# Fitting a nanobody to a winged helix-turn-helix domain

The target is an ArnR1-like winged helix-turn-helix domain-containing protein from metagenomes, and this sequence may be just one domain of it. The binder is a 126-residue nanobody, numbered sequentially rather than by an antibody scheme.

Target sequence: MPLRDGAAIRRERLQMIVEIVRREPGIRVGKIRILMAMRTGLTKKRVSEYVKELLEGGLLLVDEVGHFKVV

Starting nanobody: QVQLVESGGGLVQAGGSLRLSCAASGNLDDMRYVGWYRQTPGSQRELVATIVLNRKRPAGNTNYVDSVKGRFTISGDNAKNTVYLQMSSLKPEDTAVYYCNLFQLDDDPDDFELYWGQGTQVTVSS

Structure prediction before any mutation:
Amino acid sequence: MPLRDGAAIRRERLQMIVEIVRREPGIRVGKIRILMAMRTGLTKKRVSEYVKELLEGGLLLVDEVGHFKVV
Amino acid sequence: QVQLVESGGGLVQAGGSLRLSCAASGNLDDMRYVGWYRQTPGSQRELVATIVLNRKRPAGNTNYVDSVKGRFTISGDNAKNTVYLQMSSLKPEDTAVYYCNLFQLDDDPDDFELYWGQGTQVTVSS
Repeated sequence: MPLRDGAAIRRERLQMIVEIVRREPGIRVGKIRILMAMRTGLTKKRVSEYVKELLEGGLLLVDEVGHFKVV
Repeated sequence: QVQLVESGGGLVQAGGSLRLSCAASGNLDDMRYVGWYRQTPGSQRELVATIVLNRKRPAGNTNYVDSVKGRFTISGDNAKNTVYLQMSSLKPEDTAVYYCNLFQLDDDPDDFELYWGQGTQVTVSS
């Protein structure tokens, strides 16, 4: 069975998070963690690592009360 | 816990420049999302600029509200745990109390930390 490379899986996970936030502007990190864990089986800690990458990359913003939106 | 102290505000003529500092101390995470906001009496705080800092990497992306693009520059110094807002071509409408805040994700899956400074006054005279 062919295996998908790790970079493609990572891109899919990052894209999933961006879409979650796009569909629900103002979503909080707790809900992002739950939705990703349900869809991918990732731990909440691993999801938080992806969220940090998206913040560092400028694809997500967080506002003054902790709500997320897409750039 | 984290403490934020703003400094660098003051009175300046229109067209002038100021540099604000936001010094952070305490239990800082490797990755921090830091913002500058401003507020006039009777209004809600307005976003000015944000920066992502990571102790293990060069400073990440920045973002600005349209009204300050090209005039203000946000930057960070991880060694000093300080974020700066360089303000140039100041206008009277930039007059406000400027606040910094700091957001960091807690390892607790349902939690985050958000801290605010006490603010520094910027007054731009015409």

The target's site spans helices (including Val29, Arg33, Lys52 and Glu56), strands (including Val62 and Phe68) and loops (including Arg28 and Val65). All structures and binding outcomes here are computational estimates, and none has been measured. Each step mutates the reference, the best nanobody so far.

## The helical face and its neighboring strand

Problem 1. Where does the variant with asparagine 54 to glycine and arginine 57 to isoleucine land relative to the reference?

Solution. Below it in predicted binding, so the reference stays. In CDR2, Asn54 hydrogen-bonds to target Glu56 and Arg57 forms a salt bridge with it. Neither replacement side chain can do this, which may explain why the variant finds no reliable pose.

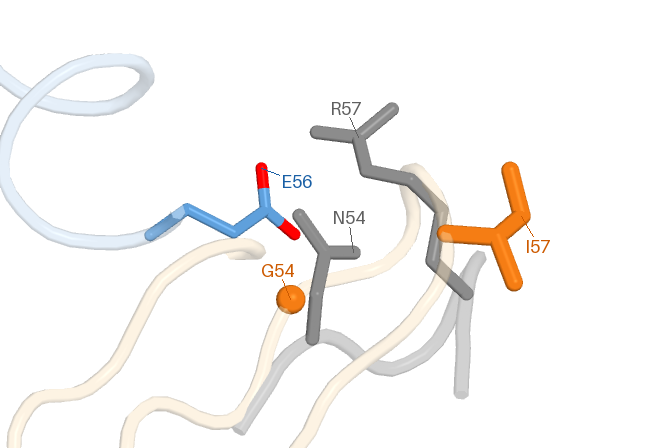
Asparagine 54 to glycine and arginine 57 to isoleucine near target Glu56, with old side chains gray, new ones orange and target residues blue. Each close-up shows one of several predicted models, with close polar atoms joined by dashes; the text counts only contacts that most of the models share.

Problem 2. Which direction does binding move with methionine 31 to leucine and tyrosine 33 to aspartate?

Solution. Upward, by prediction, and this becomes the reference. In CDR1, Leu31 rests against target Lys52 and Glu56 as methionine did. Asp33 keeps tyrosine's contact with target Val62 but gives up Leu55 and Leu61. These contacts do not explain the gain, and neither mutation can be credited alone.

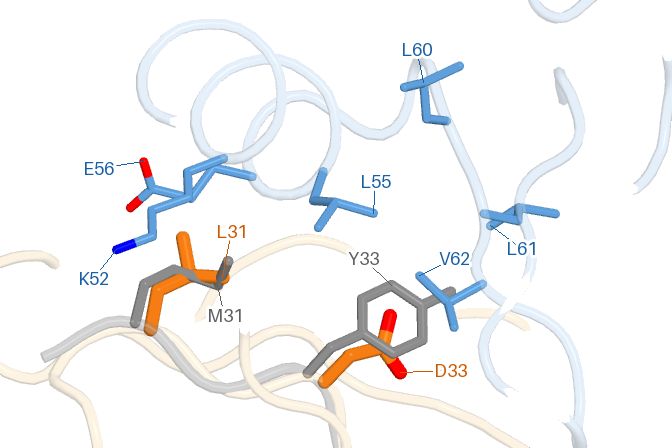
Methionine 31 to leucine and tyrosine 33 to aspartate, with target Lys52, Leu55, Glu56 and Val62.

Problem 3. Explain briefly how arginine 57 to alanine with proline 109 to aspartate changes binding.

Solution. It severely erodes predicted binding and is dropped. Alanine cannot keep the salt bridge to target Glu56. In CDR3, Pro109 had lain against target Arg33 and Lys44, with a backbone hydrogen bond to Arg33. The variant has no dependable pose, and either mutation could be responsible.

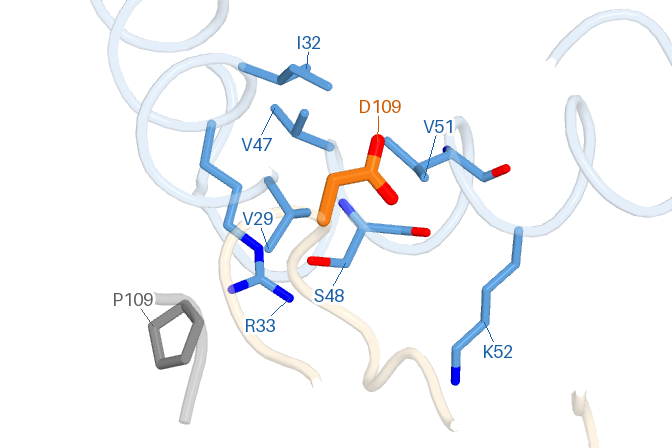
Proline 109 to aspartate, overlaid on the reference pose, with target residues including Arg33, Ser48 and Lys52.

## The CDR3 loop and the strand contact

Problem 4. What is the expected outcome of leucine 105 to isoleucine with aspartate 110 to glycine?

Solution. Probably improved binding, and both mutations carry forward. Ile105 keeps leucine's contacts with target Val29 and Lys52 and adds Val51. Gly110 surrenders a salt bridge with target Lys44 and only grazes Arg33, whose backbone hydrogen-bond partner on the binder shifts from Pro109 to Asp106. Better nonpolar fit or a freer loop could outweigh the lost charge pair.

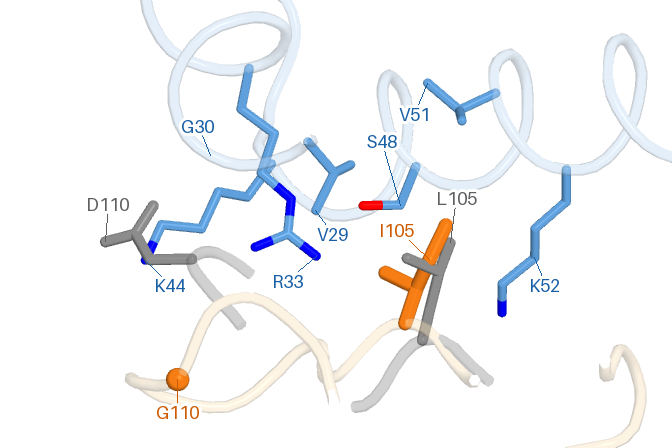
Leucine 105 to isoleucine and aspartate 110 to glycine, with target Val29, Arg33, Lys44, Val51 and Lys52.

Problem 5. Does the variant with aspartate 33 to valine and phenylalanine 112 to glutamine gain or lose affinity?

Solution. Neither: predicted affinity is roughly conserved, and the reference stays. Val33 touches target Val62 as aspartate did. Phe112 had covered target Arg28, Val29, Val65 and Gly66, whereas Gln112 makes no lasting contact. A gain elsewhere may be masking that loss.

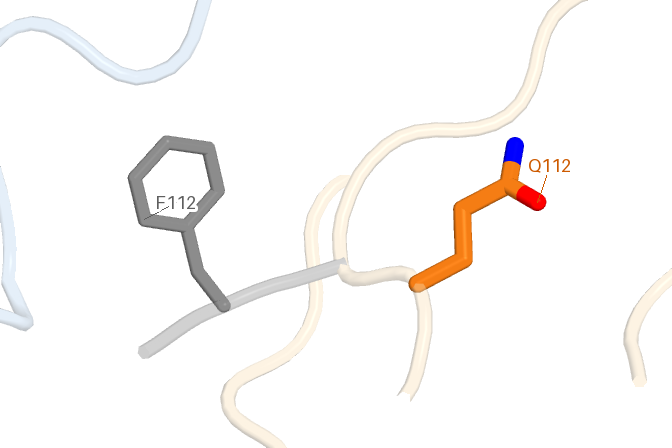
Phenylalanine 112 to glutamine, with the old binder overlaid on the new pose and no target residue close enough to draw.

Problem 6. Following aspartate 108 to valine, how does the binder compare with the reference?

Solution. It is predicted to bind far worse and is discarded. Asp108 only brushes target Lys44, yet the valine variant has no convincing pose. So faint a contact hardly explains this. Aspartate may support the loop's shape or suit the positive charge nearby.

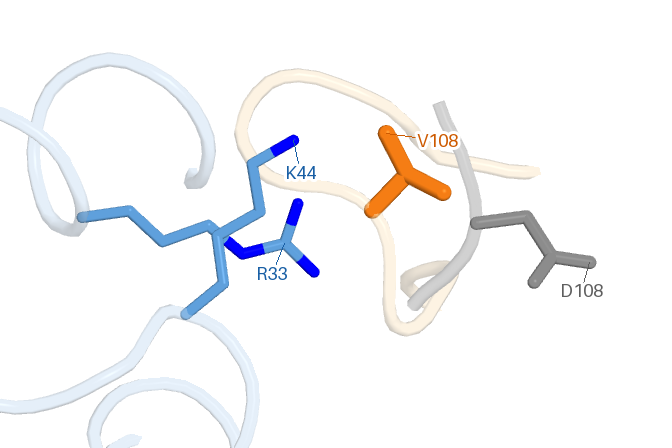
Aspartate 108 to valine, overlaid on the reference pose, with target Arg33 and Lys44.

Problem 7. Where does the aspartate 107 to glutamate variant land?

Solution. On par in predicted binding, so the reference stays. Asp107 lies at the fringe of target Arg33 and Lys52. The longer glutamate keeps the charge and hydrogen-bonds to target Ser48, with no evident net benefit.

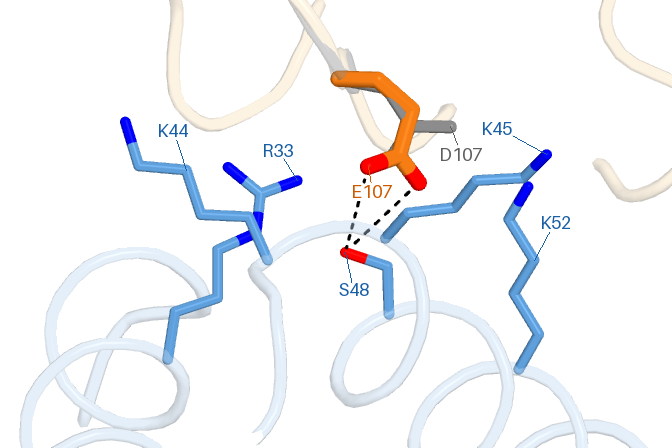
Aspartate 107 to glutamate, with target residues including Arg33, Ser48 and Lys52.

Problem 8. Which way does binding move with proline 109 to threonine?

Solution. Sharply downward in the prediction, so proline stays. Pro109 now scarcely reaches target Lys44, but with threonine no reliable pose emerges. The contacts do not account for this; an effect on loop conformation is one possibility.

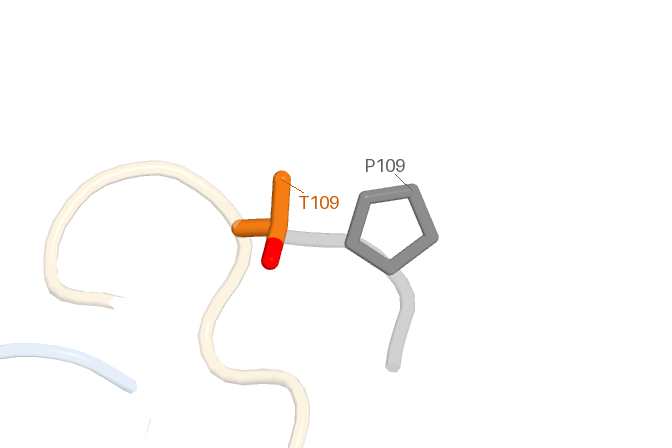
Proline 109 to threonine, overlaid on the reference pose, with no target residue close enough to draw.

Problem 9. How does phenylalanine 112 to glutamine alone change binding?

Solution. It greatly erodes predicted binding and is rejected. Without the ring against target Arg28, Val29, Val65 and Gly66, the binder has no trustworthy pose. In this reference, polar glutamine seems a poor substitute on that largely nonpolar patch.

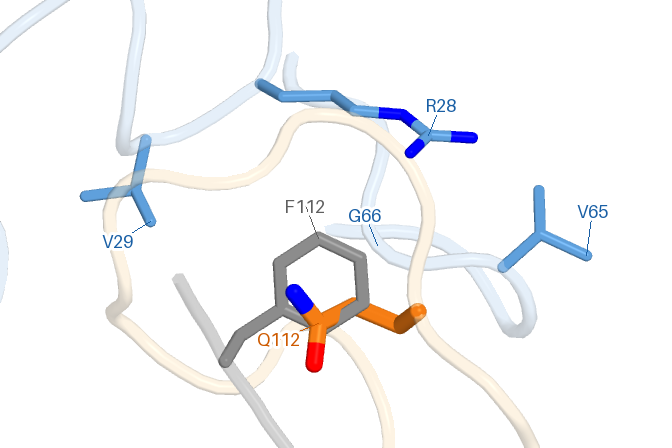
Phenylalanine 112 to glutamine, overlaid on the reference pose, with target Arg28, Val29, Val65 and Gly66.

Problem 10. What is the expected outcome of aspartate 33 to valine alone?

Solution. Probably improved binding, making this the new reference. Both side chains touch target Val62, but valine plausibly avoids the cost of placing a charge against a hydrophobic neighbor. With step 9, this suggests that opposing effects cancel in step 5.

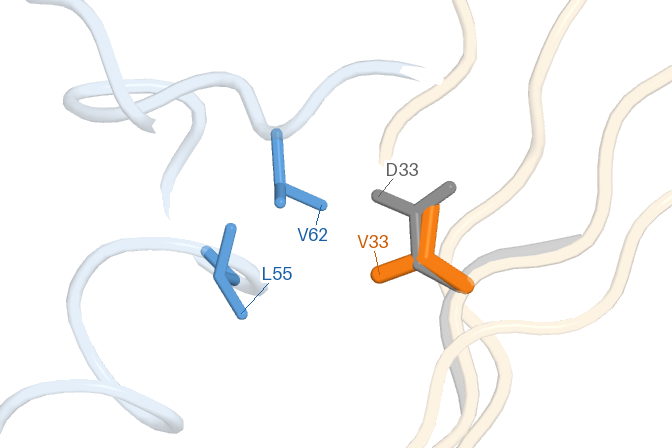
Aspartate 33 to valine, with target Leu55 and Val62.

## The surface around target Arg28 and Val29

Problem 11. Does combining aspartate 107 to glutamate with aspartate 111 to glycine gain or lose affinity?

Solution. Neither: computed affinity holds about steady, and the reference stays. Gly111 loses aspartate's salt bridge with target Arg28 and its hydrogen bond to the Gly30 backbone, while Glu107 just skims target Lys45. The binder's backbone hydrogen bond to Arg33 moves from Gly110 to Asp108, so the loop may compensate by rearranging.

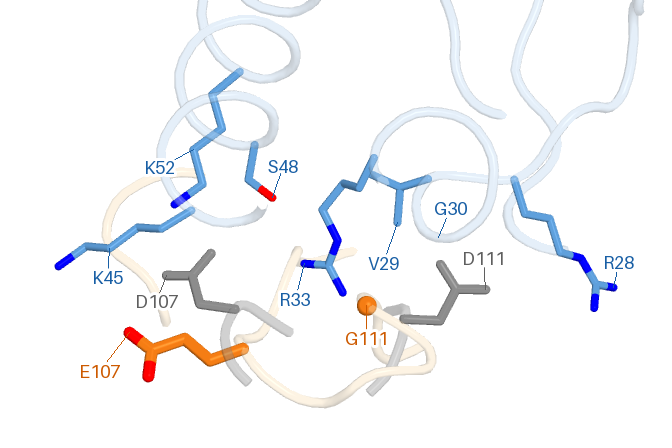
Aspartate 107 to glutamate and aspartate 111 to glycine, with target Arg28, Gly30, Arg33 and Lys45.

Problem 12. Following aspartate 111 to glutamate and phenylalanine 112 to leucine, how does the binder compare?

Solution. It is predicted to bind worse and is set aside. Neither new residue holds steady contact, so the links to target Arg28, Val29, Gly30, Val65 and Gly66 at these positions disappear, as does Gly110's bond to Arg33. Preserving charge and hydrophobicity is apparently not enough when both shapes change.

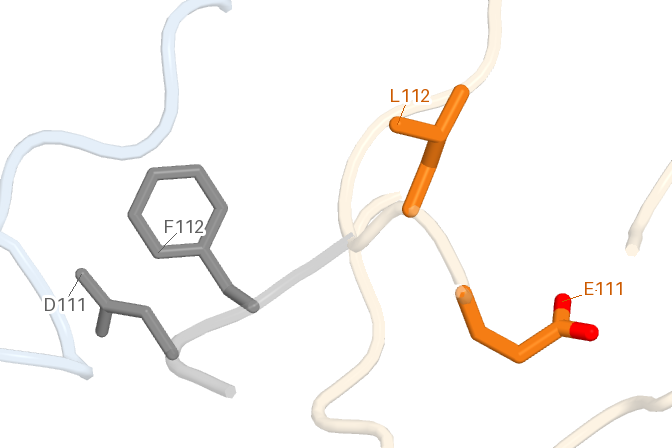
Aspartate 111 to glutamate and phenylalanine 112 to leucine, with the old binder overlaid on the new pose and no target residue close enough to draw.

Problem 13. Where does the variant with proline 109 to serine and phenylalanine 112 to glutamine land?

Solution. About level in predicted binding, so the reference stays. Ser109 lightly touches target Arg33, where proline had no stable contact. This time Gln112 lies against target Arg28 and Val29 and hydrogen-bonds to the backbones of Val29 and Gly66. Serine may let the loop place glutamine usefully, so neither proline nor phenylalanine is required in every context.

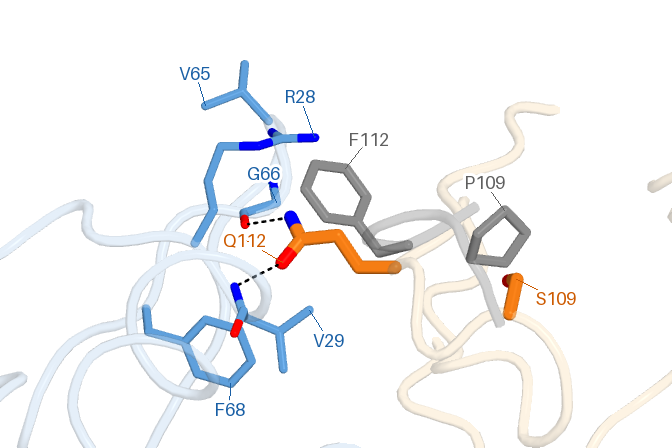
Proline 109 to serine and phenylalanine 112 to glutamine, with target Arg28, Val29, Val65, Gly66 and Phe68.

## Target Lys52 and the strand surface

Problem 14. Which direction does binding move with aspartate 29 to serine and phenylalanine 112 to glutamine?

Solution. Steeply downward, by prediction, and neither mutation is kept. Ser29 in CDR1 loses the salt bridge to target Lys52, and Gln112 fails to hold phenylalanine's patch. Both losses could contribute, and this step cannot separate them.

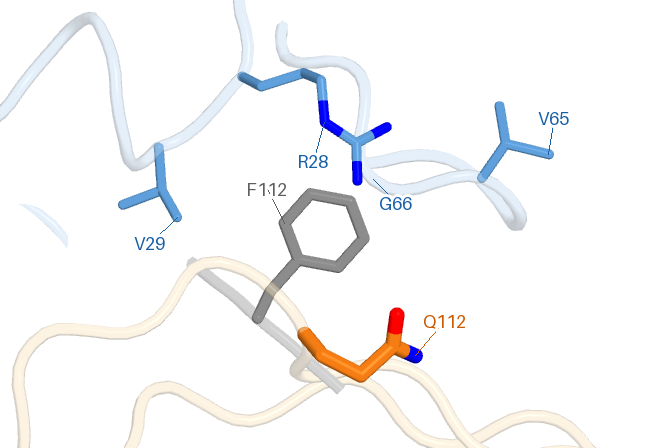
Phenylalanine 112 to glutamine, with target Arg28, Val29, Val65 and Gly66.

Problem 15. How does aspartate 29 to tyrosine with asparagine 54 to tyrosine change binding?

Solution. It strongly erodes predicted binding, and the reference stays. Tyr29 has no steady partner in place of target Lys52. Tyr54 still leans on target Glu56 but lacks asparagine's hydrogen bond. Although binder Asn61 gains a bond to the Glu56 backbone, bulky rings seem poor replacements for this pair of small polar groups.

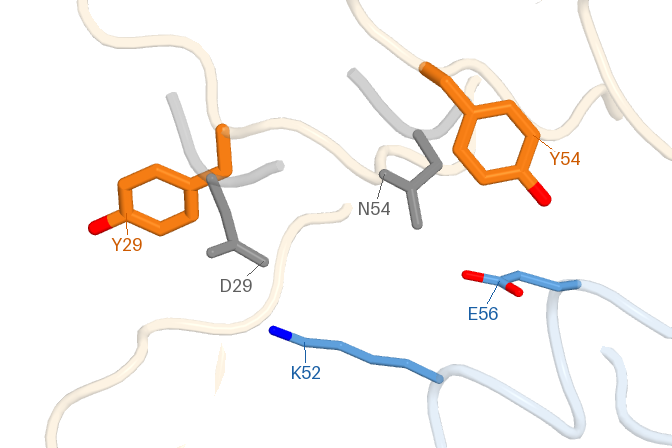
Aspartate 29 to tyrosine and asparagine 54 to tyrosine, with target Lys52 and Glu56.

Problem 16. What is the expected outcome of phenylalanine 103 to leucine?

Solution. Probably much diminished binding, so phenylalanine stays. Phe103 in CDR3 sits against target Val62, Gly66 and Phe68, and the leucine variant has no credible pose. Leucine is also hydrophobic, so the ring's size and flat shape likely matter.

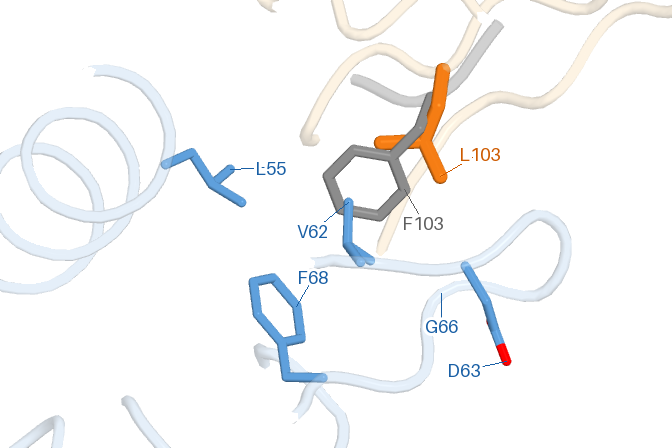
Phenylalanine 103 to leucine, with target residues including Val62, Gly66 and Phe68.

## What this target wants

The best design comes from step 10 and is predicted to bind far better than the start. It carries methionine 31 to leucine, tyrosine 33 to valine, leucine 105 to isoleucine and aspartate 110 to glycine.

Final nanobody: QVQLVESGGGLVQAGGSLRLSCAASGNLDDLRVVGWYRQTPGSQRELVATIVLNRKRPAGNTNYVDSVKGRFTISGDNAKNTVYLQMSSLKPEDTAVYYCNLFQIDDDPGDFELYWGQGTQVTVSS

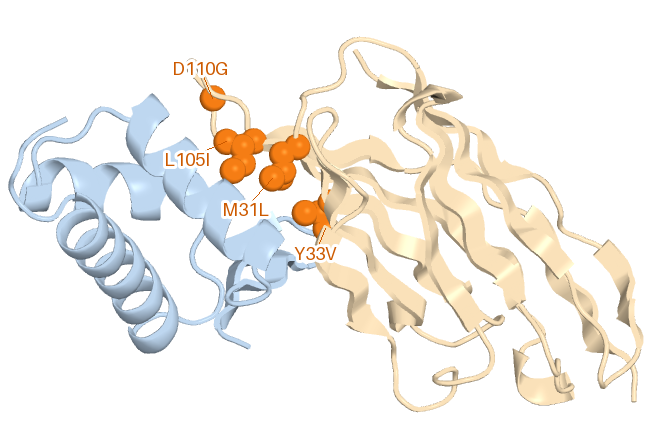
The final complex, with the target pale blue, the binder pale orange and side chains that differ from the start as orange spheres.

The predictions favor a nonpolar center: aromatic binder Phe103 against target Val62 and Phe68, valine rather than aspartate at binder position 33, and Phe112 across target Val29, Val65 and Gly66. Binder Ile105 reaches target Val29, Val51 and Lys52, though its benefit, like that of Leu31 and Gly110, appears only in a paired change.

Around that center, they favor keeping acidic binder Asp29 opposite target Lys52, and hydrogen-bonding Asn54 and basic Arg57 opposite target Glu56, although none is tested alone. Binder position 107 accepts either acidic side chain, and Asp111's salt bridge appears dispensable in one combination.

The predictions disfavor leucine at binder position 103, valine at 108, threonine or possibly aspartate at 109, and glutamine at 112 without a compensating mutation. Even CDR3 residues that hardly meet the target call for care.